The target was a DUF4276 family protein from Hyphomicrobiales.

Target sequence: MADRDYKRDAVRILFILNAGKSENKSPELSAQFPFVFRGEKRLQAMDFWVRNPDYLALELIDQFRSSGDSAKLDHAKAIYADSEPSLRTIPMLRKHFGAYEPLDTALAILECRALVRPQRVKTAVGSAHYFHLPELAPKFCERIAGEFPLLGWYRQRAALVAEVAGTRSGNELKDKQHARREYHDTRDDHHIPTITDWVKAELEKLGQ

Starting minibinder sequence: MDEEDKMAVIYAQKLAKRVAKGDKKAEEDLRILIAFMSKEAVEEVLKSTKDPKVRKILENELS

The predicted pose of the binder on its target:
Amino acid sequence: MADRDYKRDAVRILFILNAGKSENKSPELSAQFPFVFRGEKRLQAMDFWVRNPDYLALELIDQFRSSGDSAKLDHAKAIYADSEPSLRTIPMLRKHFGAYEPLDTALAILECRALVRPQRVKTAVGSAHYFHLPELAPKFCERIAGEFPLLGWYRQRAALVAEVAGTRSGNELKDKQHARREYHDTRDDHHIPTITDWVKAELEKLGQ
Amino acid sequence: MDEEDKMAVIYAQKLAKRVAKGDKKAEEDLRILIAFMSKEAVEEVLKSTKDPKVRKILENELS
Repeated sequence: MADRDYKRDAVRILFILNAGKSENKSPELSAQFPFVFRGEKRLQAMDFWVRNPDYLALELIDQFRSSGDSAKLDHAKAIYADSEPSLRTIPMLRKHFGAYEPLDTALAILECRALVRPQRVKTAVGSAHYFHLPELAPKFCERIAGEFPLLGWYRQRAALVAEVAGTRSGNELKDKQHARREYHDTRDDHHIPTITDWVKAELEKLGQ
Repeated sequence: MDEEDKMAVIYAQKLAKRVAKGDKKAEEDLRILIAFMSKEAVEEVLKSTKDPKVRKILENELS
């Protein structure tokens, strides 16, 4: 993969980490890293929704149906607004051969620039994965998002995805995403099926 | 260069002018921004930069 692609991945991942961060309560690390993002699987699942806006819209429809929260439906409709760049991109088949991209190189770029400090901790049931963020990370994201339309879009989309993810674990998120992929699978196991037309039809029914 | 590179060059040049005037926040942002820029884009900023401090920052990224 060209260096350019990894740098773009790193920028995307930085915005996801920033959107999904919480207060870091570690006595050892919080002075240097006031924020933390928990869970590599959670990071991967949130990145799936950033990269696959049709599946994000489906999740928003699900949450609207479960809660009656009209803001969820409004967000799903906004994904298909004329200003959304993701709807104008090349078909998912050409860009993605798996649901979750390897993040090691993108995270290494961020680590080399001191924008993230990854930590793996053994737990009773396996490993916990933490991504500690310095104060500079959200400040830089905020300053640069105003300068570039694409990065402004990443900030807004990552914030929506973080709200949609809520408090669910990475495993819970990935299980839901996998079930949706299987439901729409046309037996071509090498592709993430594109569901845009199905989602648009559901939105029209709901907007009546 | 694509449109994102062109926009990044313009912003990096603005940061570079602020760094030349002693702006430490602009220096932080410049050091981070160029890490995400293509070498071609960083070279373009270097071509338009006279300040020795800024030139060293850009050259270190290219090395």

All structures and effects on binding were predicted by a computational model rather than measured.

## Candidate 1: positions 8 and 32

The starting binder, as the first parent, received isoleucine in place of Ala8 and threonine in place of Ile32. Ala8, in helix 1, had touched target Phe148, while Ile32, in helix 2, had rested against target Leu115, Leu136 and Phe140. The candidate scored about level with the parent, which was retained. Ile8 still met Phe148, and Thr32 lost only Leu136. Binder Leu33 and Phe36 gained contact with target Phe140, perhaps compensating for the smaller side chain.

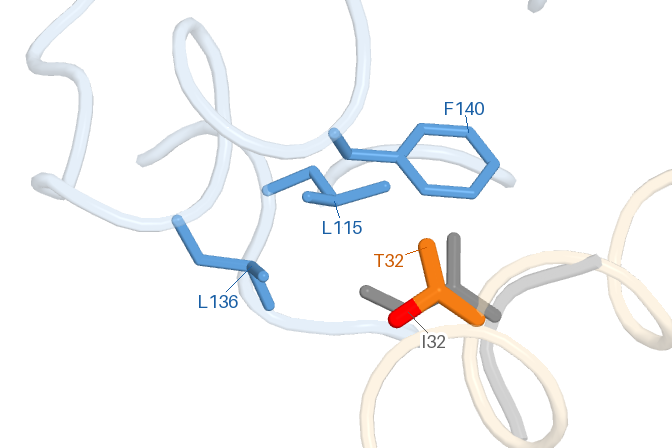
Threonine (orange) in place of binder Ile32 (gray), with target Leu115, Leu136 and Phe140 in blue. Only one of the repeated predictions is pictured each time, with dashes for its possible hydrogen bonds; a bond that most other predictions lack is treated as absent in the text.

## Candidate 2: positions 32 and 33

Helix 2 received phenylalanine in place of Ile32 and tyrosine in place of Leu33. Ile32 had contacted target Leu115, Leu136 and Phe140, and Leu33 target Phe148. This pair scored far below the parent. No reliable complex was predicted, so crowding by two adjacent rings was only a possible explanation.

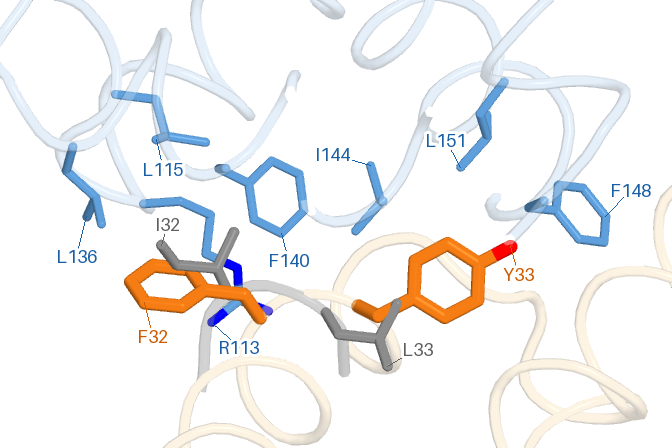
Phenylalanine and tyrosine in place of binder Ile32 and Leu33, near target Leu115, Leu136, Phe140 and Phe148.

## Candidate 3: positions 29 and 36

Glutamine in place of Asp29 was combined with glutamate in place of Phe36, both in helix 2. Asp29 had touched target Phe140 and formed a salt bridge with Arg143; Phe36 had sat among target Ala10, Val11, Leu110 and Leu115. The candidate fell far below the parent and could not be placed with confidence. Losing an ion pair and putting a charge into a nonpolar pocket could each have contributed.

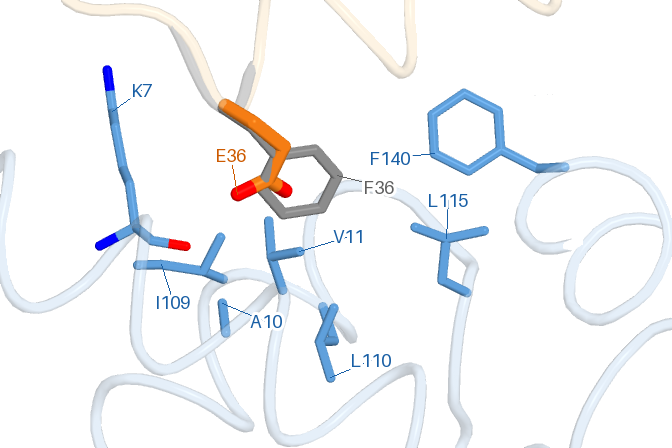
Glutamate in place of binder Phe36, overlaid on the parent's pose beside target Ala10, Val11, Leu110 and Leu115.

## Candidate 4: positions 31 and 33

This candidate carried serine in place of Arg31 and phenylalanine in place of Leu33. From helix 2, Arg31 had only grazed target Arg113, and Leu33 had leaned on target Phe148. It scored above the parent, and both mutations were carried forward. Ser31 made a backbone hydrogen bond with Arg113, and Phe33 reached both target Phe140 and Phe148. Binder Phe36 added target Ile109 and Phe140, although helix 1 lost some packing. Fuller aromatic packing or less repulsion between arginines may have helped; the two effects were not separated.

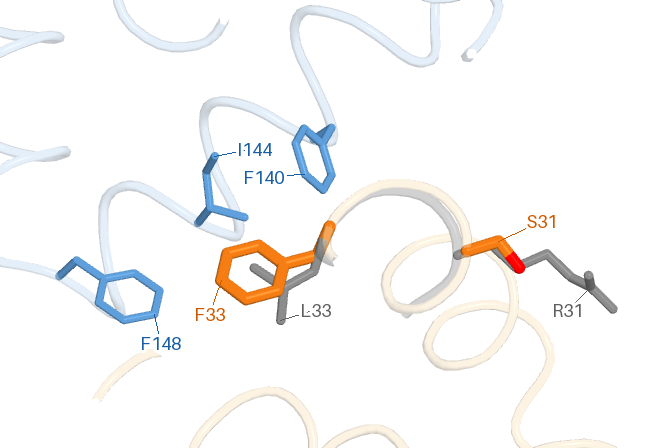
Phenylalanine and serine in place of binder Leu33 and Arg31, with target Phe140, Ile144 and Phe148.

## Candidate 5: positions 2 and 36

The mutations were asparagine in place of Asp2 and aspartate in place of Phe36. Asp2, in the N-terminal loop, had paired with target Arg4 and Arg8, while Phe36 had occupied the pocket lined by target Ala10, Val11, Ile109, Leu110, Leu115 and Phe140. The result lay far below the parent, with no dependable binding geometry. A short carboxylate was probably ill suited to that hydrophobic pocket, though the charge lost at position 2 may also have mattered.

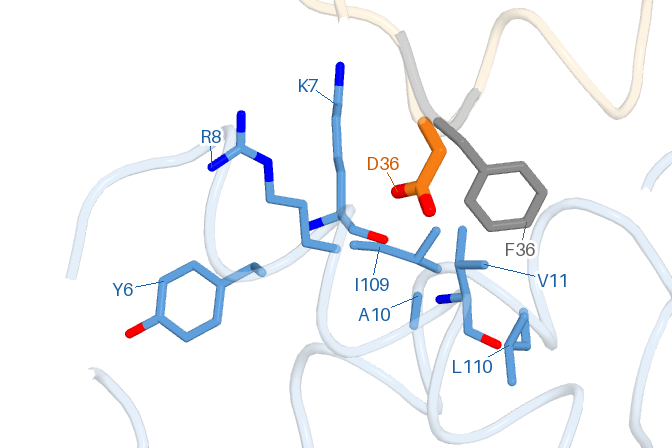
Aspartate in place of binder Phe36, overlaid on the parent's pose near target Ala10, Val11, Ile109 and Leu110.

## Candidate 6: positions 33 and 38

Tyrosine in place of Phe33 accompanied threonine in place of Ser38. Phe33 had spanned target Phe140 and Phe148, and Ser38, in the loop after helix 2, had brushed target Arg4 and Lys7. The candidate scored below the parent. Tyr33 kept Phe140 but lost Phe148, while Thr38 settled against Arg4. The added hydroxyl, which is costly to bury without a partner, may have shifted the ring.

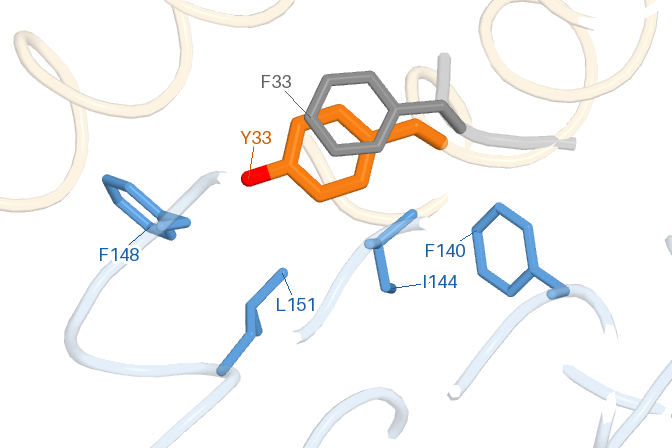
Tyrosine in place of binder Phe33, with target Phe140, Ile144, Phe148 and Leu151.

## Candidate 7: positions 7 and 28

The binder received phenylalanine in place of Met7 and tryptophan in place of Glu28. Met7, in helix 1, had touched target Phe148; Glu28, in helix 2, had touched target Leu136 and formed a salt bridge with Arg143. Together they scored below the parent. Phe7 retained Phe148, and Trp28 lay against target Leu136 and Phe140, but the salt bridge disappeared and binder Ile32 lost Leu136. The new packing apparently did not repay those losses.

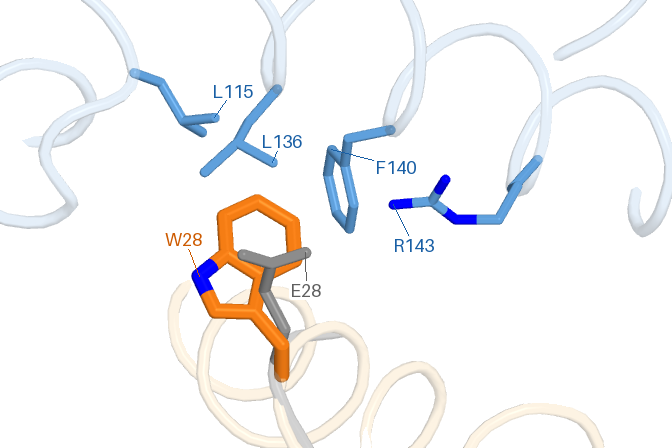
Tryptophan in place of binder Glu28, with target Leu115, Leu136, Phe140 and Arg143.

## Candidate 8: positions 7 and 36

Tryptophan in place of Met7, which had contacted target Phe148, was paired with asparagine in place of Phe36, which had filled the pocket around target Val11 and Leu110. This candidate came out far below the parent, and its position on the target was uncertain. Asparagine is uncharged, so the common problem at position 36 seemed to be loss of the large hydrophobic ring, although a second mutation was present each time.

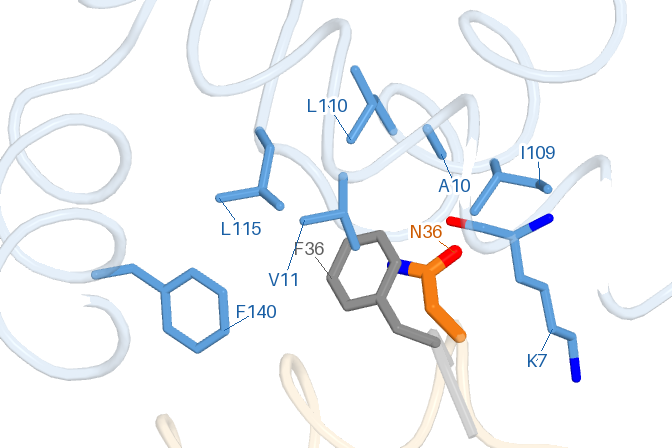
Asparagine in place of binder Phe36, overlaid on the parent's pose among target Ala10, Val11, Leu110 and Phe140.

## Candidate 9: positions 25 and 35

Helix 2 took asparagine in place of Lys25 and threonine in place of Ala35. Lys25 had lacked a consistent partner, whereas Ala35 had rested on target Arg113. Scoring above the parent, this candidate replaced it. Asn25 touched target Arg143, and Thr35 added a hydrogen bond to its packing with Arg113, though binder Ile32 lost target Leu115. The gain may have come from that bond, from removing a positive charge near Arg143, or from both.

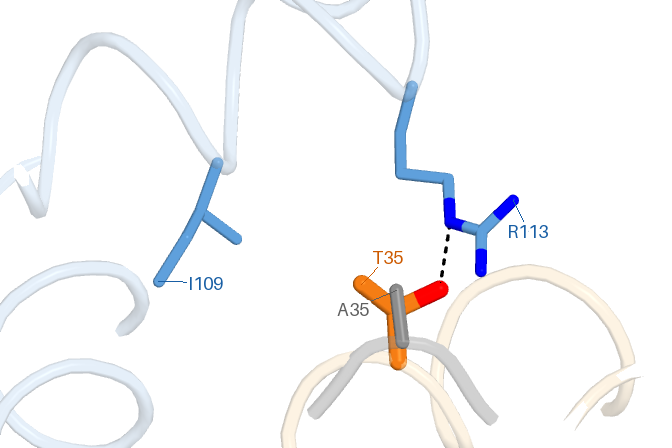
Threonine in place of binder Ala35, with target Ile109 and Arg113.

## Candidate 10: positions 4 and 32

Glutamine in place of Glu4 was tested with phenylalanine in place of Ile32. Glu4, in helix 1, had formed a salt bridge with target Arg8, and Ile32 had contacted target Leu136 and Phe140. The pair scored far below the parent and yielded no trustworthy complex. This second setback with Phe32 suggested limited room there, but neutralizing Glu4 could also have been responsible.

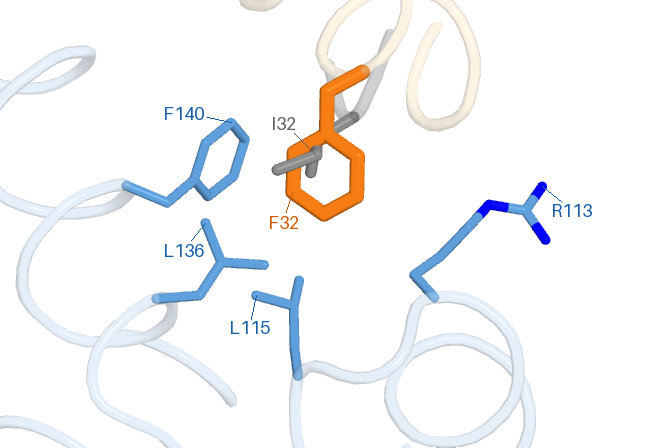
Phenylalanine in place of binder Ile32, with target Arg113, Leu115, Leu136 and Phe140.

## Candidate 11: positions 4 and 5

Helix 1 received lysine in place of Glu4 and tryptophan in place of Asp5. Both acids had formed salt bridges with target Arg8, and Asp5 another with target Arg4. The candidate dropped far below the parent. Its contacts could not be assigned reliably, but removing two negative charges and adding a positive one presumably spoiled the match to these arginines.

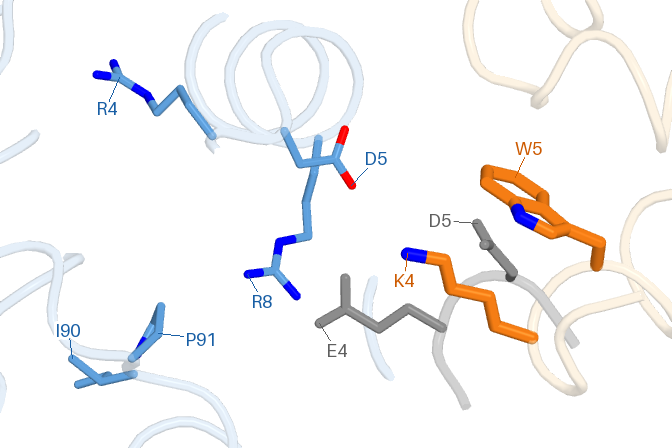
Lysine and tryptophan in place of binder Glu4 and Asp5, near target Arg4 and Arg8.

## Candidate 12: positions 32 and 33

Here the binder carried valine in place of Ile32 and asparagine in place of Phe33. Both original residues had lain against target Phe140, and Ile32 also against target Leu136. It scored far below the parent, without a credible docked arrangement. Because threonine, similar in size to valine, had been tolerated at position 32, the loss of hydrophobic bulk at position 33 seemed the likelier cause.

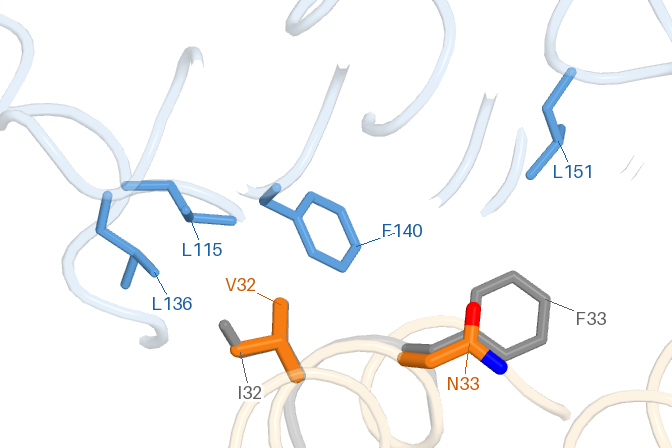
Valine and asparagine in place of binder Ile32 and Phe33, with target Leu115, Leu136, Phe140 and Leu151.

## Candidate 13: positions 25 and 38

Glutamine in place of Asn25 was joined by tyrosine in place of Ser38. The original residues had touched target Arg143 and Arg4, respectively. The candidate scored roughly on a par with the parent and was not adopted. Both new side chains kept those partners, suggesting some tolerance of size. Binder Phe33 regained target Phe148 and binder Thr35 made a backbone hydrogen bond with target Lys7, possibly offsetting the lost salt bridge between binder Glu28 and target Arg143.

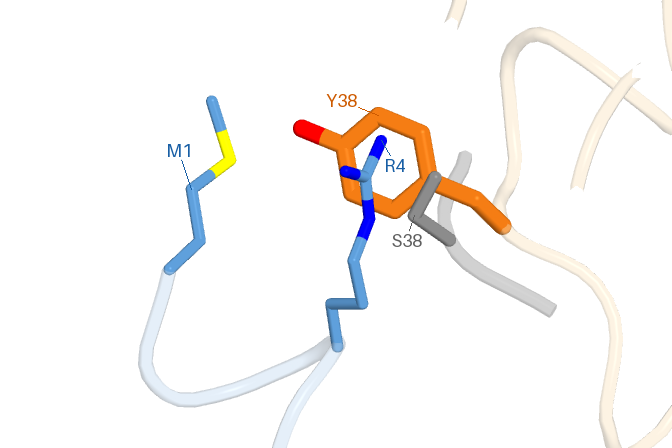
Tyrosine in place of binder Ser38, with target Met1 and Arg4.

## Candidate 14: positions 29 and 61

The mutations were arginine in place of Asp29 and proline in place of Glu61. Asp29 had contacted target Phe140 and paired with Arg143, while Glu61, in helix 4, had no persistent contact in this parent. The outcome was far below the parent, and the binding mode was unresolved. Arg29 may have repelled target Arg143, and proline may have disturbed the end of its helix.

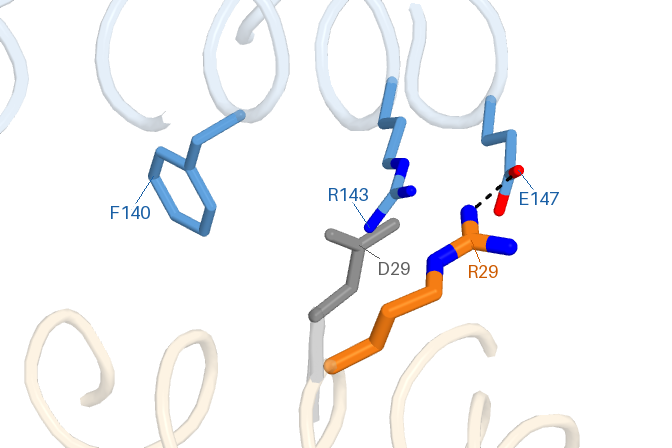
Arginine in place of binder Asp29, with target Phe140, Arg143 and Glu147.

## Candidate 15: positions 2 and 40

Alanine in place of Asp2 came with tryptophan in place of Glu40. Asp2 had formed a salt bridge with target Arg8, and Glu40, in helix 3, had only skimmed target Arg4. This candidate scored far below the parent. Neither new residue engaged the target consistently, and binder Glu4, Asp29 and Phe36 each lost some packing, although Phe33 gained some. Removing two acids near the target's basic N-terminal helix plausibly weakened the predicted attraction.

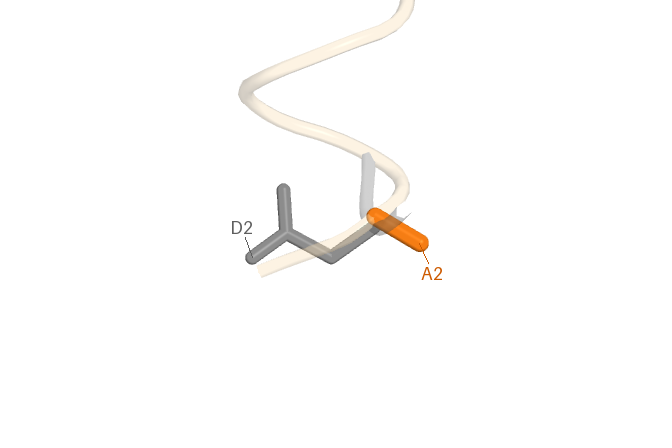
Alanine in place of binder Asp2, with the parent overlaid on the new pose and no target residue near enough to draw.

## Candidate 16: positions 19 and 35

The binder took isoleucine in place of Val19 and glutamine in place of Thr35. Val19, in helix 1, had made no lasting target contact, whereas Thr35 had packed against and hydrogen-bonded to target Arg113. The combination landed far below the parent, and no convincing complex emerged. Since alanine and threonine had both been accommodated at position 35, glutamine may have been too long, although Ile19 might instead have altered the binder's own packing.

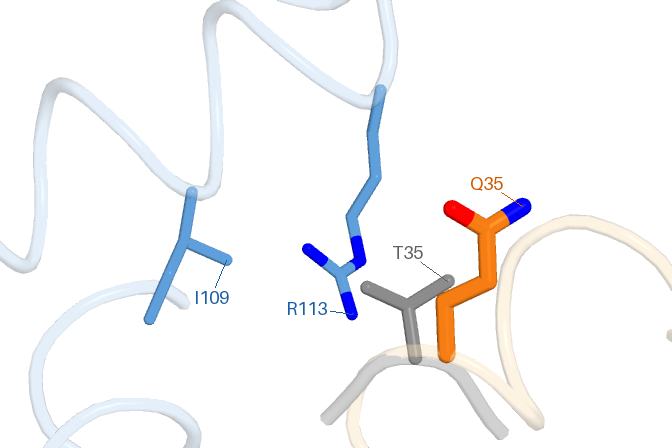
Glutamine in place of binder Thr35, with target Ile109 and Arg113.

## Candidate 17: positions 25 and 29

Arginine in place of Asn25 was combined with tyrosine in place of Asp29. Both original residues had touched target Arg143, with Asp29 supplying a salt bridge and also meeting target Phe140. The candidate scored below the parent. Arg25 found no stable partner, while Tyr29 lay across target Leu136, Phe140 and Arg143 without the ion pair. Binder Asp2 also lost its bridge to target Arg8. Broader packing seemed an incomplete substitute for charge complementarity.

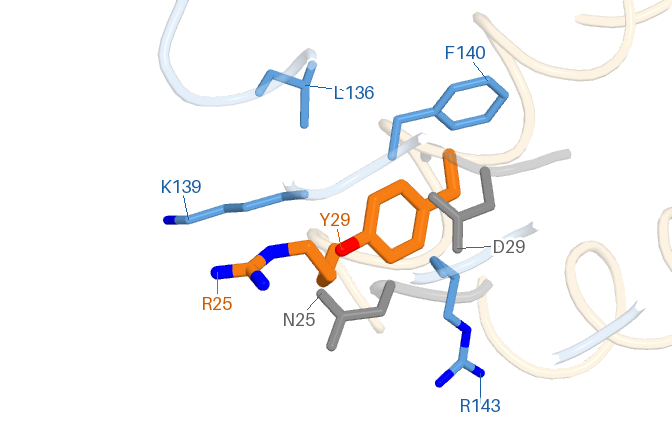
Tyrosine and arginine in place of binder Asp29 and Asn25, with target Leu136, Lys139, Phe140 and Arg143.

## Candidate 18: positions 10 and 11

Helix 1 received alanine in place of Ile10 and phenylalanine in place of Tyr11. Ile10 had no regular target partner, and Tyr11 had rested against target Ile144, Glu147 and Phe148. The candidate scored above the parent, and both mutations were kept. Phe11 had the same partners as the tyrosine, and binder Ala10 had none, so local contacts did not explain the gain. Elsewhere, binder Phe33 added target Phe148 and Leu151, and binder Phe36 exchanged target Ile109 for Leu14, suggesting that the hydrophobic surfaces had settled together differently.

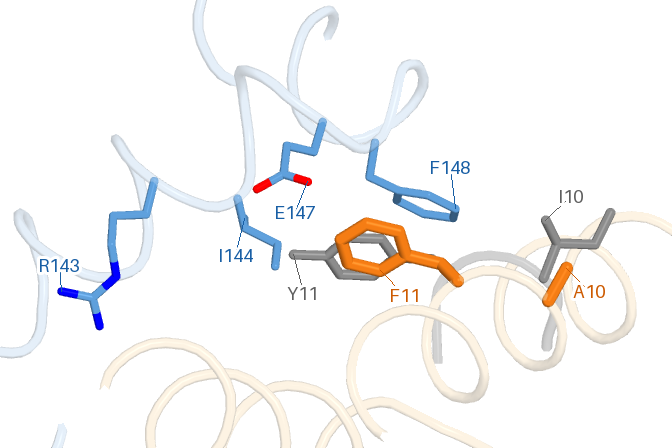
Phenylalanine and alanine in place of binder Tyr11 and Ile10, with target Arg143, Ile144, Glu147 and Phe148.

## What the predictions favored

Candidate 18 was the best design and scored far above the start. It combined Ser31 and Phe33 from candidate 4, Asn25 and Thr35 from candidate 9, and its own Ala10 and Phe11.

Final binder sequence: MDEEDKMAVAFAQKLAKRVAKGDKNAEEDLSIFITFMSKEAVEEVLKSTKDPKVRKILENELS

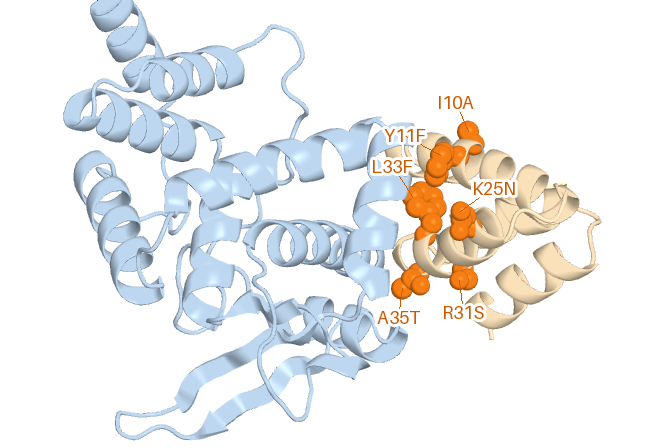
The final complex, with the target pale blue, the binder pale orange and side chains that differ from the start as orange spheres.

The predictions favored a hydrophobic center built on three binder phenylalanines. Phe36 sat among target Ala10, Val11, Leu14, Leu110 and Phe140; Phe33 met target Phe140, Phe148 and Leu151; and Phe11 covered target Ile144, Glu147 and Phe148. Beside them, position 32 suited a modest branched side chain against target Leu136 and Phe140.

Around this center, the predictions favored acids facing the target's basic residues: binder Asp2, Glu4, Asp5 and Glu40 toward target Arg4 and Arg8, and binder Glu28 and Asp29 toward target Arg143, with Glu28 also reaching target Lys139. Small, neutral polar residues suited positions 31 and 35 beside target Arg113, and a neutral amide suited position 25.

The changes to avoid, on these predictions, were polar or charged residues at position 36, tyrosine or asparagine at 33, phenylalanine at 32, glutamine at 35, and removal or reversal of the peripheral negative charges. Because mutations always came in pairs, each preference at a single position remained an inference.